The target was a transcriptional regulator from Alphaproteobacteria, or possibly one domain of it. Its binding site lay mostly on strands and loops, where exposed aromatic and aliphatic side chains were bordered by lysines.

Target sequence: MPTNPEYVDWIVDQLSDFADVTTKRLFGGHAVLKDNLNFGLIFDDELYLKADEQNLQRFKSADSQQFTYQKADKTIYVSFWTVPETVIEDIDEFALWAHDAYDAALRAKKPKKKSKSK

Starting design, a helical minibinder of 86 residues: HLSEDELFDYVHYAIEQGQKSDDFPEKMSELVKEVAKISLKVLFLAFFLFLIYASADEADEFLANPENRKLLAKARAYAGYKGDDQ

The two are predicted to dock like this:
């Protein structure tokens, strides 16, 4: 197994104040979902959360790393960033990061329309 | 012909924009059909990114199409063939 199942269980438990999240296997990792929407990734016993311009600053301040896909001479950056273990260990702070990551995932699904109707 | 580097950039951009569309599964079906003619490496990237960005409902709709399941099987076989740590 590429990811330790105990790590996945720990992340789900630590998110319990935010939501009853689910996980789905990916190639070599797991997606973390709320209401069928992926807002987190687990690869190599590391959690990444969805970020956009609204919540990115906390990741940069924590010296978090952006998730990347590597090929021979090119790196492709995906809009998910590592979460410090100190944040994960604090259930209340983790819930705030998770809430904002879920909101970033919601924003990513919405087209930017001038009408604002939904 | 797009170079492989250009195809990587296109696929990444197309999926990031496609996730905003009501027709993401249809856009993805068109994308993987063309990519599969060019590069299995890029096809794997396309499925990897799609599964990251798609909702569960969008993934289900996409995989209801047997042609997409066939292409996914090709991408999985490529990834297993090229796997570094098994």
């Amino acid at each position: 197994m590429p990811t330790n199942p105990e790590y996945v269980d720990w992340i789900v438990d630590q998110l319990s104040d935010f939501a009853d999240v689910t996980t789905k296997r990916l190639f070599g990792g797991h997606a973390v979902l709320k209401d069928n929407l992926n807002f987190g990734l687990i690869f190599d016993d590391e959690l990444y959360l969805k970020a956009d311009e609204q919540n990115l600053q906390r990741f940069k301040s924590a010296d978090s790393q952006q998730f990347t896909y590597q090929k021979a001479d090119k790196t492709i950056y995906v809009s998910f960033w590592t979460v410090p273990e100190t944040v994960i260990e604090d259930i209340d702070e983790f819930a705030l990061w998770a809430h904002d990551a879920y909101d970033a995932a919601l924003r990513a699904k919405k087209p930017k329309k001038k009408s604002k109707s939904k | 012909h797009l170079s492989e580097d250009e195809l990587f950039d296109y696929v990444h951009y197309a999926i990031e924009q496609g996730q905003k569309s009501d027709d993401f599964p249809e856009k993805m079906s068109e994308l993987v059909k063309e990519v599969a003619k060019i590069s299995l490496k890029v096809l794997f990237l396309a499925f990897f990114l799609f599964l990251i960005y798609a909702s569960a409902d969008e993934a289900d709709e996409f995989l209801a199409n047997p042609e997409n399941r066939k292409l996914l099987a090709k991408a999985r076989a490529y990834a297993g063939y090229k796997g570094d740590d098994q």

At the outset, the binder's third helix laid Phe44, Phe47, Phe48 and Leu51 against target Phe27, and Ile52 against target Leu41 and Phe80. Its first helix ran past target Lys74 and Ile76 toward Ala108. All structures and binding outcomes here were computed, and none was measured.

## Trial 1: K20W

Next to the starting design, the K20W variant was predicted to bind worse. Binder Lys20, in the first helix, had hydrogen-bonded to the backbone of target Ala108. Tryptophan gave up that bond and lay along target Ala108, Lys109, Lys110 and Pro111. Meanwhile, binder Phe8 lost touch with target Lys71, and binder Leu51 with target Phe27, so the bulky ring may have gained its contacts at the expense of the fit elsewhere.

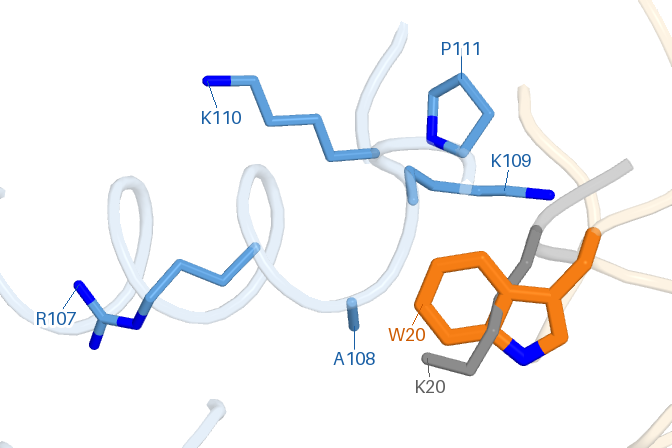
K20W beside target Ala108, Lys109, Lys110 and Pro111, with the old side chain gray, the new one orange and target residues blue. Only one of the repeated predictions is pictured each time, with dashes for its possible hydrogen bonds; the description keeps to bonds found in a majority of the models.

## Trial 2: D5Y, F48V, E58H

With the mutations D5Y, F48V and E58H, the binder's predicted affinity fell sharply, and it could no longer be placed reliably. Binder Phe48 had nestled among target Phe27, Phe43 and Phe67, a space that valine would struggle to fill. Binder Glu58 had formed a salt bridge with target Lys109, while Asp5 had sat unfavorably near target Asp73. Losing either the ring or the bridge could have been costly, but the effects were not separated.

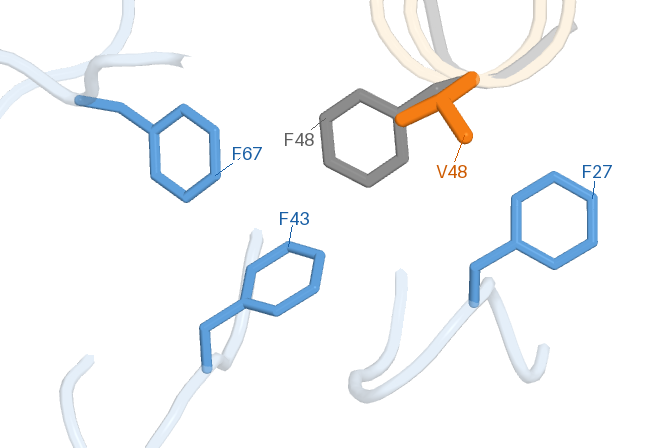
F48V with target Phe27, Phe43 and Phe67, the variant laid onto the earlier design's pose.

## Trial 3: K20V, I52H, S55T

Modeled next were K20V, I52H and S55T, which appeared to impair binding severely and left the docking uncertain. Binder Ile52 had rested against target Leu41 and Phe80, its backbone bonded to target Asn38, and a polar histidine plausibly suited that greasy spot poorly. However, valine also removed the Lys20 side chain's bonding group, and threonine added a branch to a binder loop that skirted target Asn36 and Lys109.

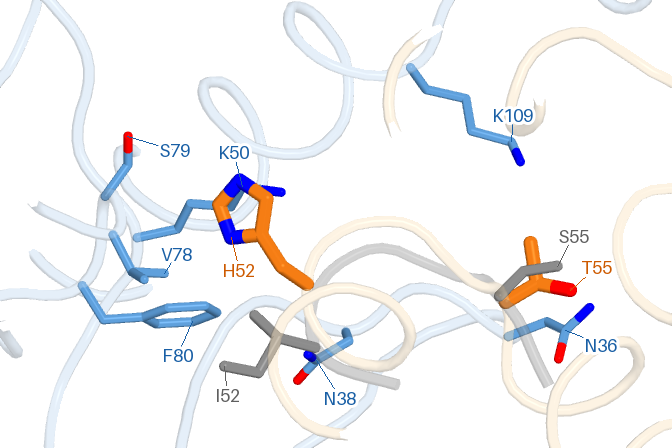
I52H and S55T near target Asn36, Asn38, Phe80 and Lys109.

## Trial 4: K20E, A56I, D57Y

Versus the running best, K20E with A56I and D57Y was predicted to bind far worse, with no dependable binding mode. Binder Ala56, early in the fourth helix, had made a main-chain hydrogen bond with target Asn36, which binder Asp57 only grazed. Two larger side chains may have crowded this close approach. Glutamate at 20 also could not donate a hydrogen bond to the target backbone as lysine had.

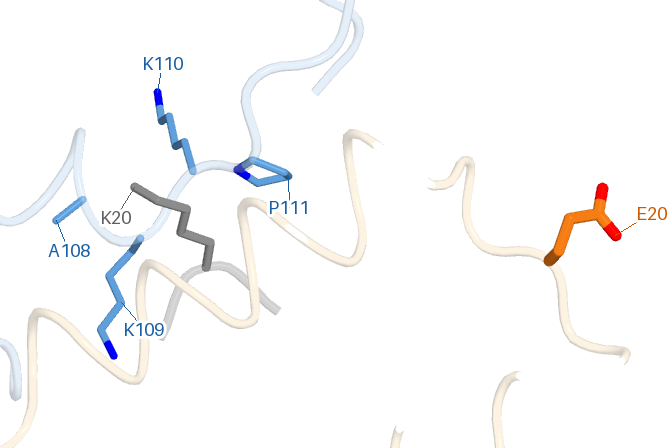
K20E near target Ala108, Lys109 and Lys110, the variant laid onto the earlier design's pose.

## Trial 5: K20F, Y53W

With K20F and Y53W in place, the modeled binder fell far short of the running best and again had no well-defined position. Binder Tyr53, at the end of the third helix, had made a backbone hydrogen bond with target Lys109. The even larger ring tried at 20 in trial 1 had still allowed docking, which cast some suspicion on Y53W without isolating it.

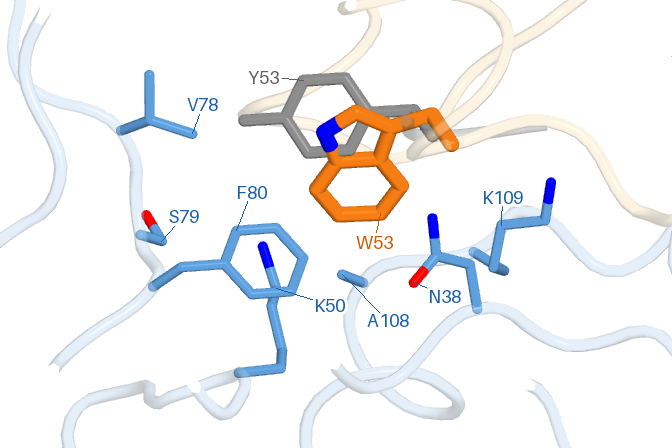
Y53W among target Lys50, Val78, Ser79, Phe80 and Lys109.

## Trial 6: K27L, F47I, Y53Q

The variant carrying K27L, F47I and Y53Q came out weaker than the running best in the prediction. Binder position 27 made no lasting contact with either side chain. Ile47 still met target Phe27, and Gln53 kept the backbone bond to target Lys109. The contacts therefore did not explain the loss, though giving up two aromatic rings may have loosened the fit. The starting design remained the running best.

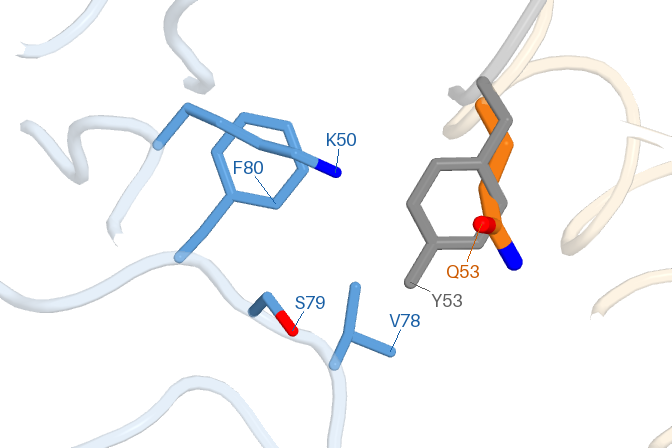
Y53Q near target Lys50, Val78, Ser79 and Phe80.

## Trial 7: Q19E

Next to the running best, the Q19E variant was predicted to bind better. Binder Gln19, in the first helix, had only brushed target Ala108 and Lys109. Glutamate settled against both and formed a salt bridge with target Lys50. Adding a charge with almost no change in size seemed to suit this basic corner, even though binder Lys20 lost its bond to Ala108. Q19E was carried forward.

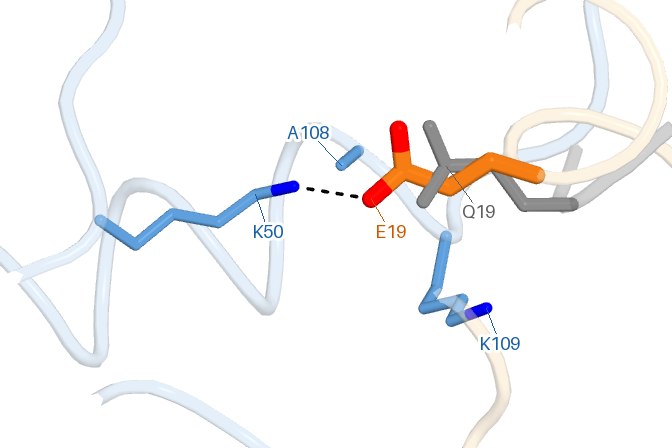
Q19E with target Lys50, Ala108 and Lys109.

## Trial 8: D22E, A56L

Under D22E and A56L, computed affinity held about steady. Binder Leu56 kept alanine's main-chain bond to target Asn36 and reached further, to target Lys24 and Leu33. In a binder loop, Glu22 just reached target Lys113, where aspartate had made no regular contact. There was evidently room for leucine, but the pair brought no clear benefit and was not kept.

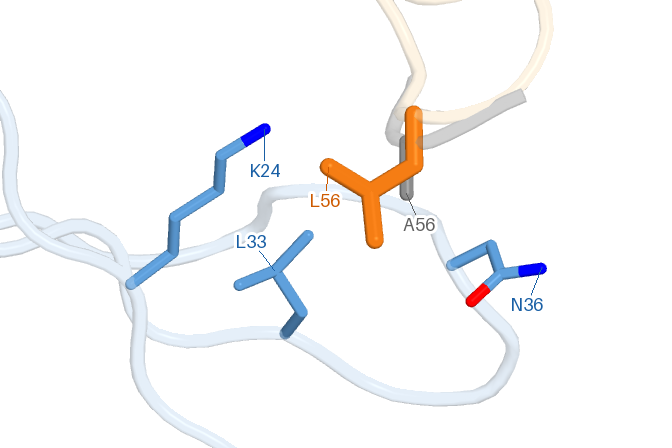
A56L with target Lys24, Leu33 and Asn36.

## Trial 9: L45F, A56L

Here the model carried L45F and A56L, which appeared to leave binding essentially unaffected. Binder Phe45, in the third helix, touched target Tyr69 and Ile76 just as leucine had. Leu56 again reached target Lys24 and Leu33, this time with a further backbone bond to Asn36. Both sites seemed to accept a larger hydrophobic group without rewarding it, and neither mutation was retained.

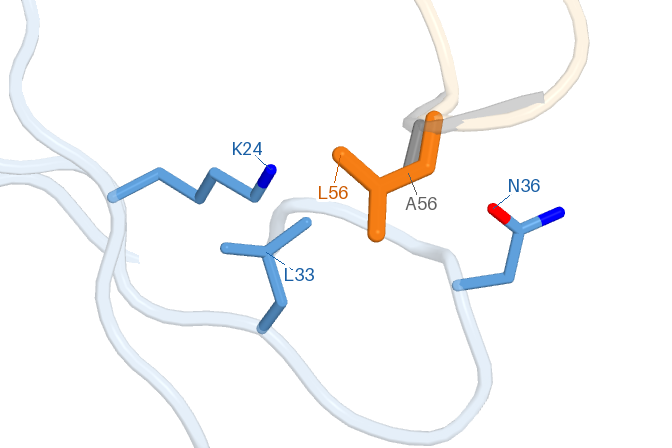
A56L beside target Lys24, Leu33 and Asn36.

## Trial 10: F44M, R76Q

Versus the running best, F44M with R76Q was expected to bind worse. Binder Met44 and, from the fifth helix, Gln76 both still touched target Phe27, but binder Leu51 lost its contact with that ring. A flexible methionine may have supported the aromatic cluster less well than phenylalanine, although this trial alone could not exclude a cost from R76Q.

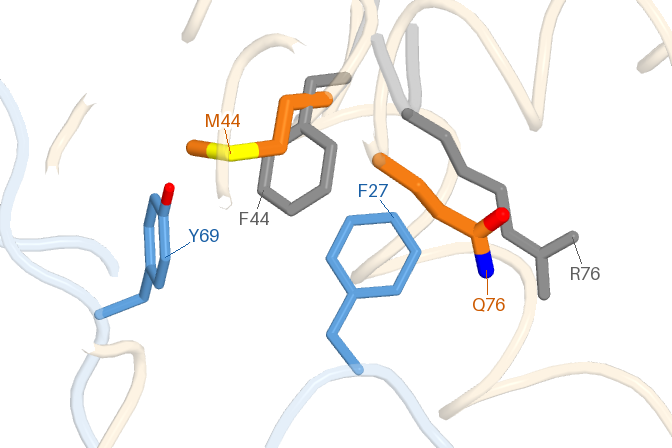
F44M and R76Q near target Phe27 and Tyr69.

## Trial 11: K41D, D84E

With K41D and D84E in place, the binder was predicted to outbind the running best. Binder Lys41, in the third helix, had lain against target Lys71, putting two positive charges together. Aspartate kept the contact and made it a salt bridge. In the binder's tail, Glu84 lost aspartate's faint contact with target Arg25. The charge reversal was the likelier source of the gain, though it was not tested alone. Both mutations were carried forward.

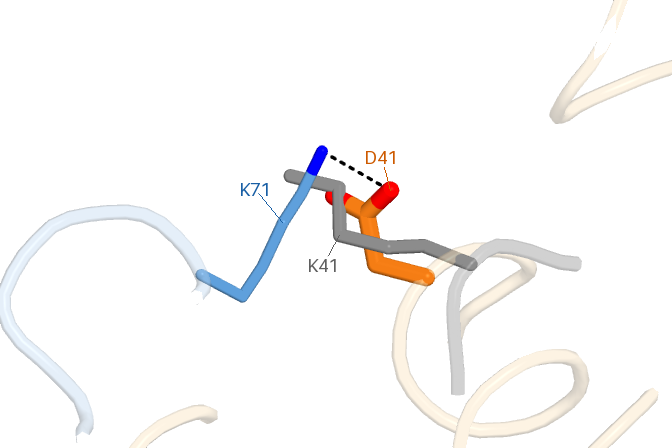
K41D with target Lys71.

## Trial 12: D57N

The D57N variant and the running best were predicted to bind about equally. By now, binder Asp57 lay against target Asn36 and was hydrogen-bonded to it through both backbone and side chain. Asparagine preserved the contact and the backbone bond only, suggesting that the charge and the side-chain bond contributed little. Aspartate stayed.

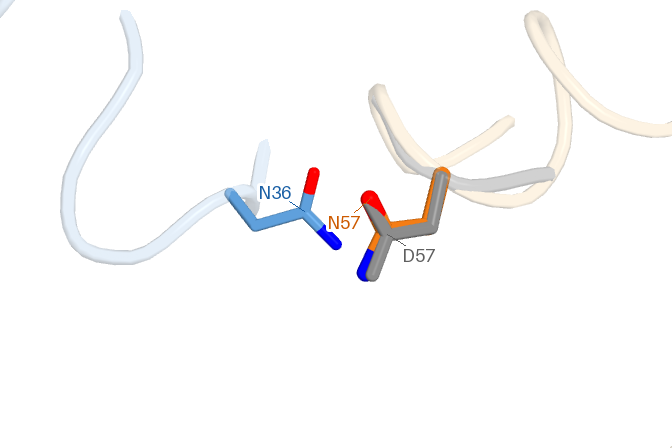
D57N with target Asn36.

## Trial 13: L51A

Next to the running best, the L51A variant bound about equally well in the model. Binder Leu51 had covered target Leu26 and Phe27, whereas alanine reached only Phe27. Nearby, binder Tyr53 lost a bond to the backbone of target Ser79 but met Phe80, and binder Ser55 and Ala56 loosened their hold on target Asn36. A large side chain at 51 thus seemed dispensable, though the mutation was not adopted.

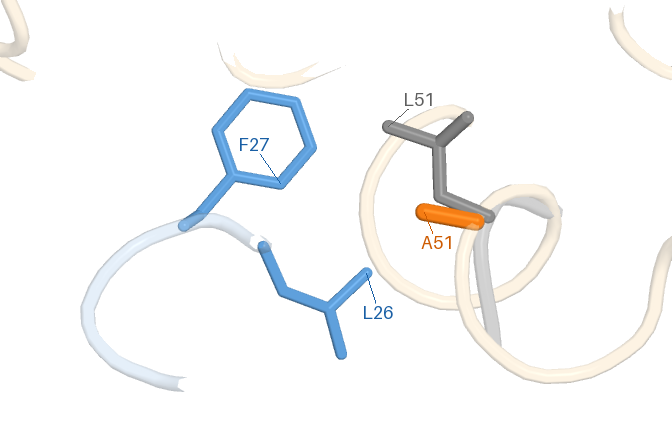
L51A with target Leu26 and Phe27.

## Trial 14: D22E

When D22E was made alone, predicted affinity barely moved. This time binder Asp22 grazed target Lys113 and glutamate made no lasting contact, the reverse of trial 8. Such a fleeting encounter with the target's lysine-rich tail probably counted for little, and the running best stood.

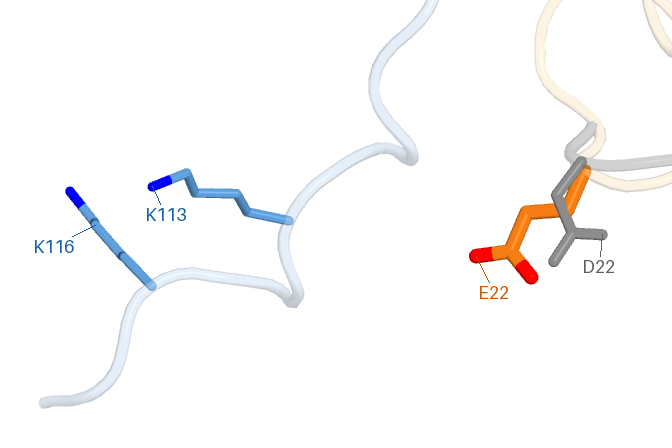
D22E near target Lys113 and Lys116.

## Trial 15: F44K, L51K

Modeling F44K with L51K indicated severely impaired binding. Binder Phe44 had contacted target Phe27 and Tyr69, but Lys44 found no stable partner. Lys51 kept target Leu26 and lost Phe27. The binder shifted, also losing contacts with target Ile76, Ser79 and Asn36. Since alanine had been tolerated at 51, the likely causes were the missing ring at 44, the new positive charges at a hydrophobic patch on a basic surface, or both.

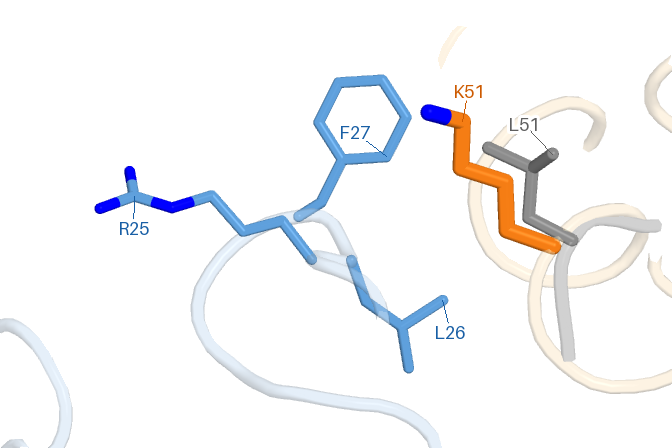
L51K near target Arg25, Leu26 and Phe27.

## Trial 16: L51M, A56L, A59Q

Versus the running best, the combination of L51M, A56L and A59Q was predicted to bind better. Binder Met51 kept leucine's contacts with target Leu26 and Phe27, and Leu56 once more reached target Lys24 and Leu33. Gln59, in the fourth helix, hydrogen-bonded to Lys24, where alanine had made no steady contact. The gain came despite lost contacts from binder Leu49, Tyr53 and Ser55.

Because A56L had brought no clear benefit in two earlier pairings, the new bond, the methionine or their cooperation with Leu56 may have made the difference. All three mutations were carried forward.

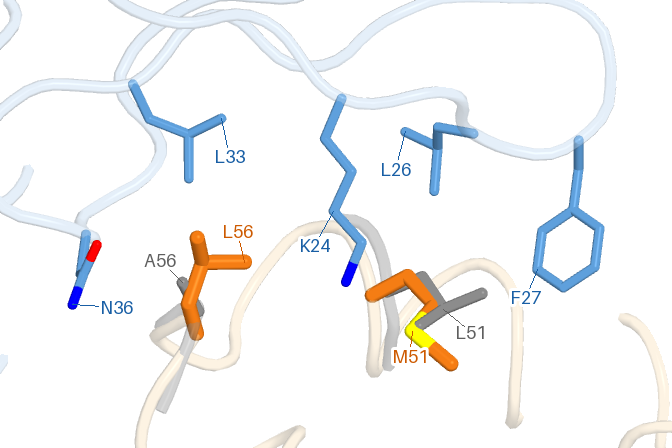
A56L and L51M with target Lys24, Leu26, Phe27, Leu33 and Asn36.

## Trial 17: R76Q

With R76Q in place, the modeled binder roughly matched the running best. Binder Gln76 lay against target Phe27 as arginine had, and binder Tyr53 regained its bond to the backbone of target Ser79. The positive charge appeared unnecessary, which pointed to F44M as the likelier liability in trial 10, albeit on a different background. Arginine was retained.

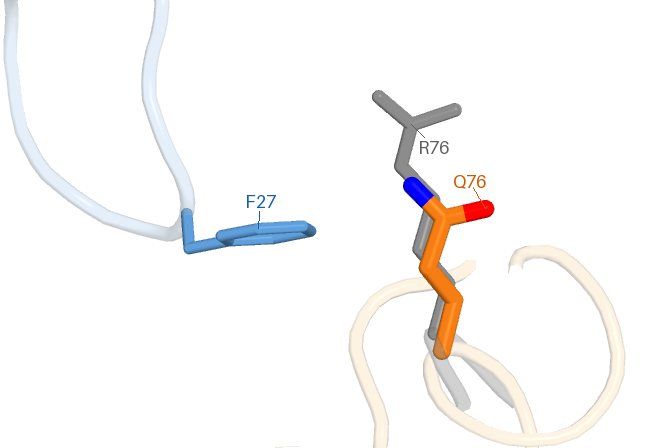
R76Q with target Phe27.

## Trial 18: L49I

The L49I variant was predicted to bind more weakly than the running best. Binder Leu49 had lightly touched target Val78, while isoleucine brushed Ile76 instead. Binder Leu45 gained contact with target Ile76, and binder Tyr53 with target Ser79 and Phe80, but binder Glu19 drew away from target Lys109. The contacts offered no clear explanation, though a β-branched residue may have sat less comfortably in the third helix.

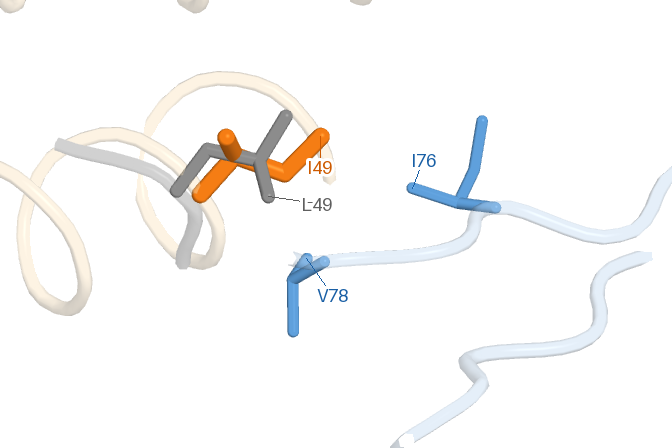
L49I near target Ile76 and Val78.

## Trial 19: K82E

Next to the running best, the K82E variant was computed to bind about equally well. Binder Lys82, in the tail, had been near the like charge of target Lys71. Glutamate removed that pairing but found no partner of its own, while binder Glu84 picked up target Arg25 and the backbone of Phe27. These peripheral changes apparently mattered little, and the mutation was not kept.

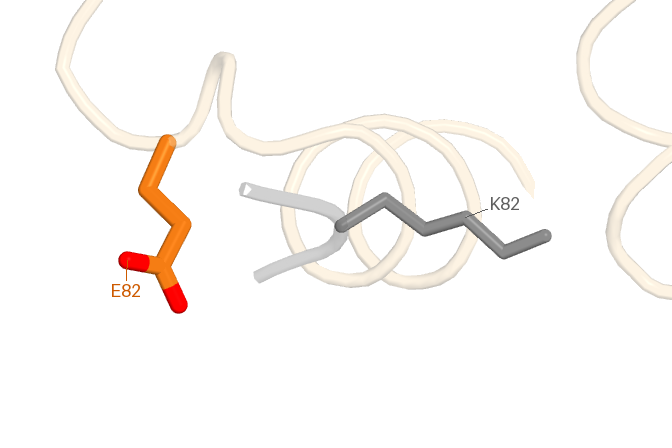
K82E, with the old binder laid onto the new pose and no target residue close enough to be drawn.

## What the target asked of a binder

The best design overall came from trial 16 and carried Q19E, K41D, L51M, A56L, A59Q and D84E. It was predicted to bind far better than the start, with a confidently modeled interface.

Final sequence: HLSEDELFDYVHYAIEQGEKSDDFPEKMSELVKEVAKISLDVLFLAFFLFMIYASLDEQDEFLANPENRKLLAKARAYAGYKGEDQ

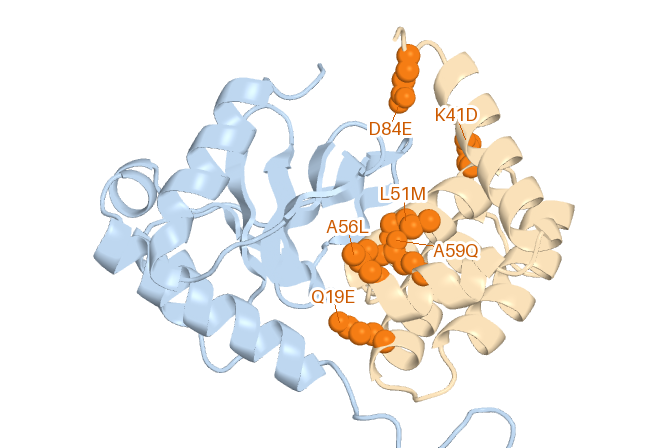
The whole final complex, with the target pale blue, the binder pale orange and side chains that differ from the start as orange spheres.

The predictions favored a hydrophobic third helix, with phenylalanines at binder positions 44, 47 and 48 around target Phe27, and Ile52 against target Leu41 and Phe80. Variants replacing these all fared worse, though always with other mutations present. Position 51 accepted leucine, alanine or methionine, and 45 accepted leucine or phenylalanine, whereas 49 preferred leucine to isoleucine.

Around that core, the models favored acidic side chains placed to pair with target lysines: Glu19 with Lys50, the best-isolated gain, and Asp41 with Lys71, alongside the original Asp9 with Lys74 and Glu58 with Lys109. At the fourth helix, the best design kept the main-chain bond from binder position 56 to target Asn36, with Leu56 and Gln59 both engaging target Lys24.

The predictions argued against lysines in the hydrophobic patch, tryptophan at binder position 20 and, less certainly, replacing Tyr53. Acidic substitutions with no steady partner, as at 22 and 82, brought no clear predicted gain.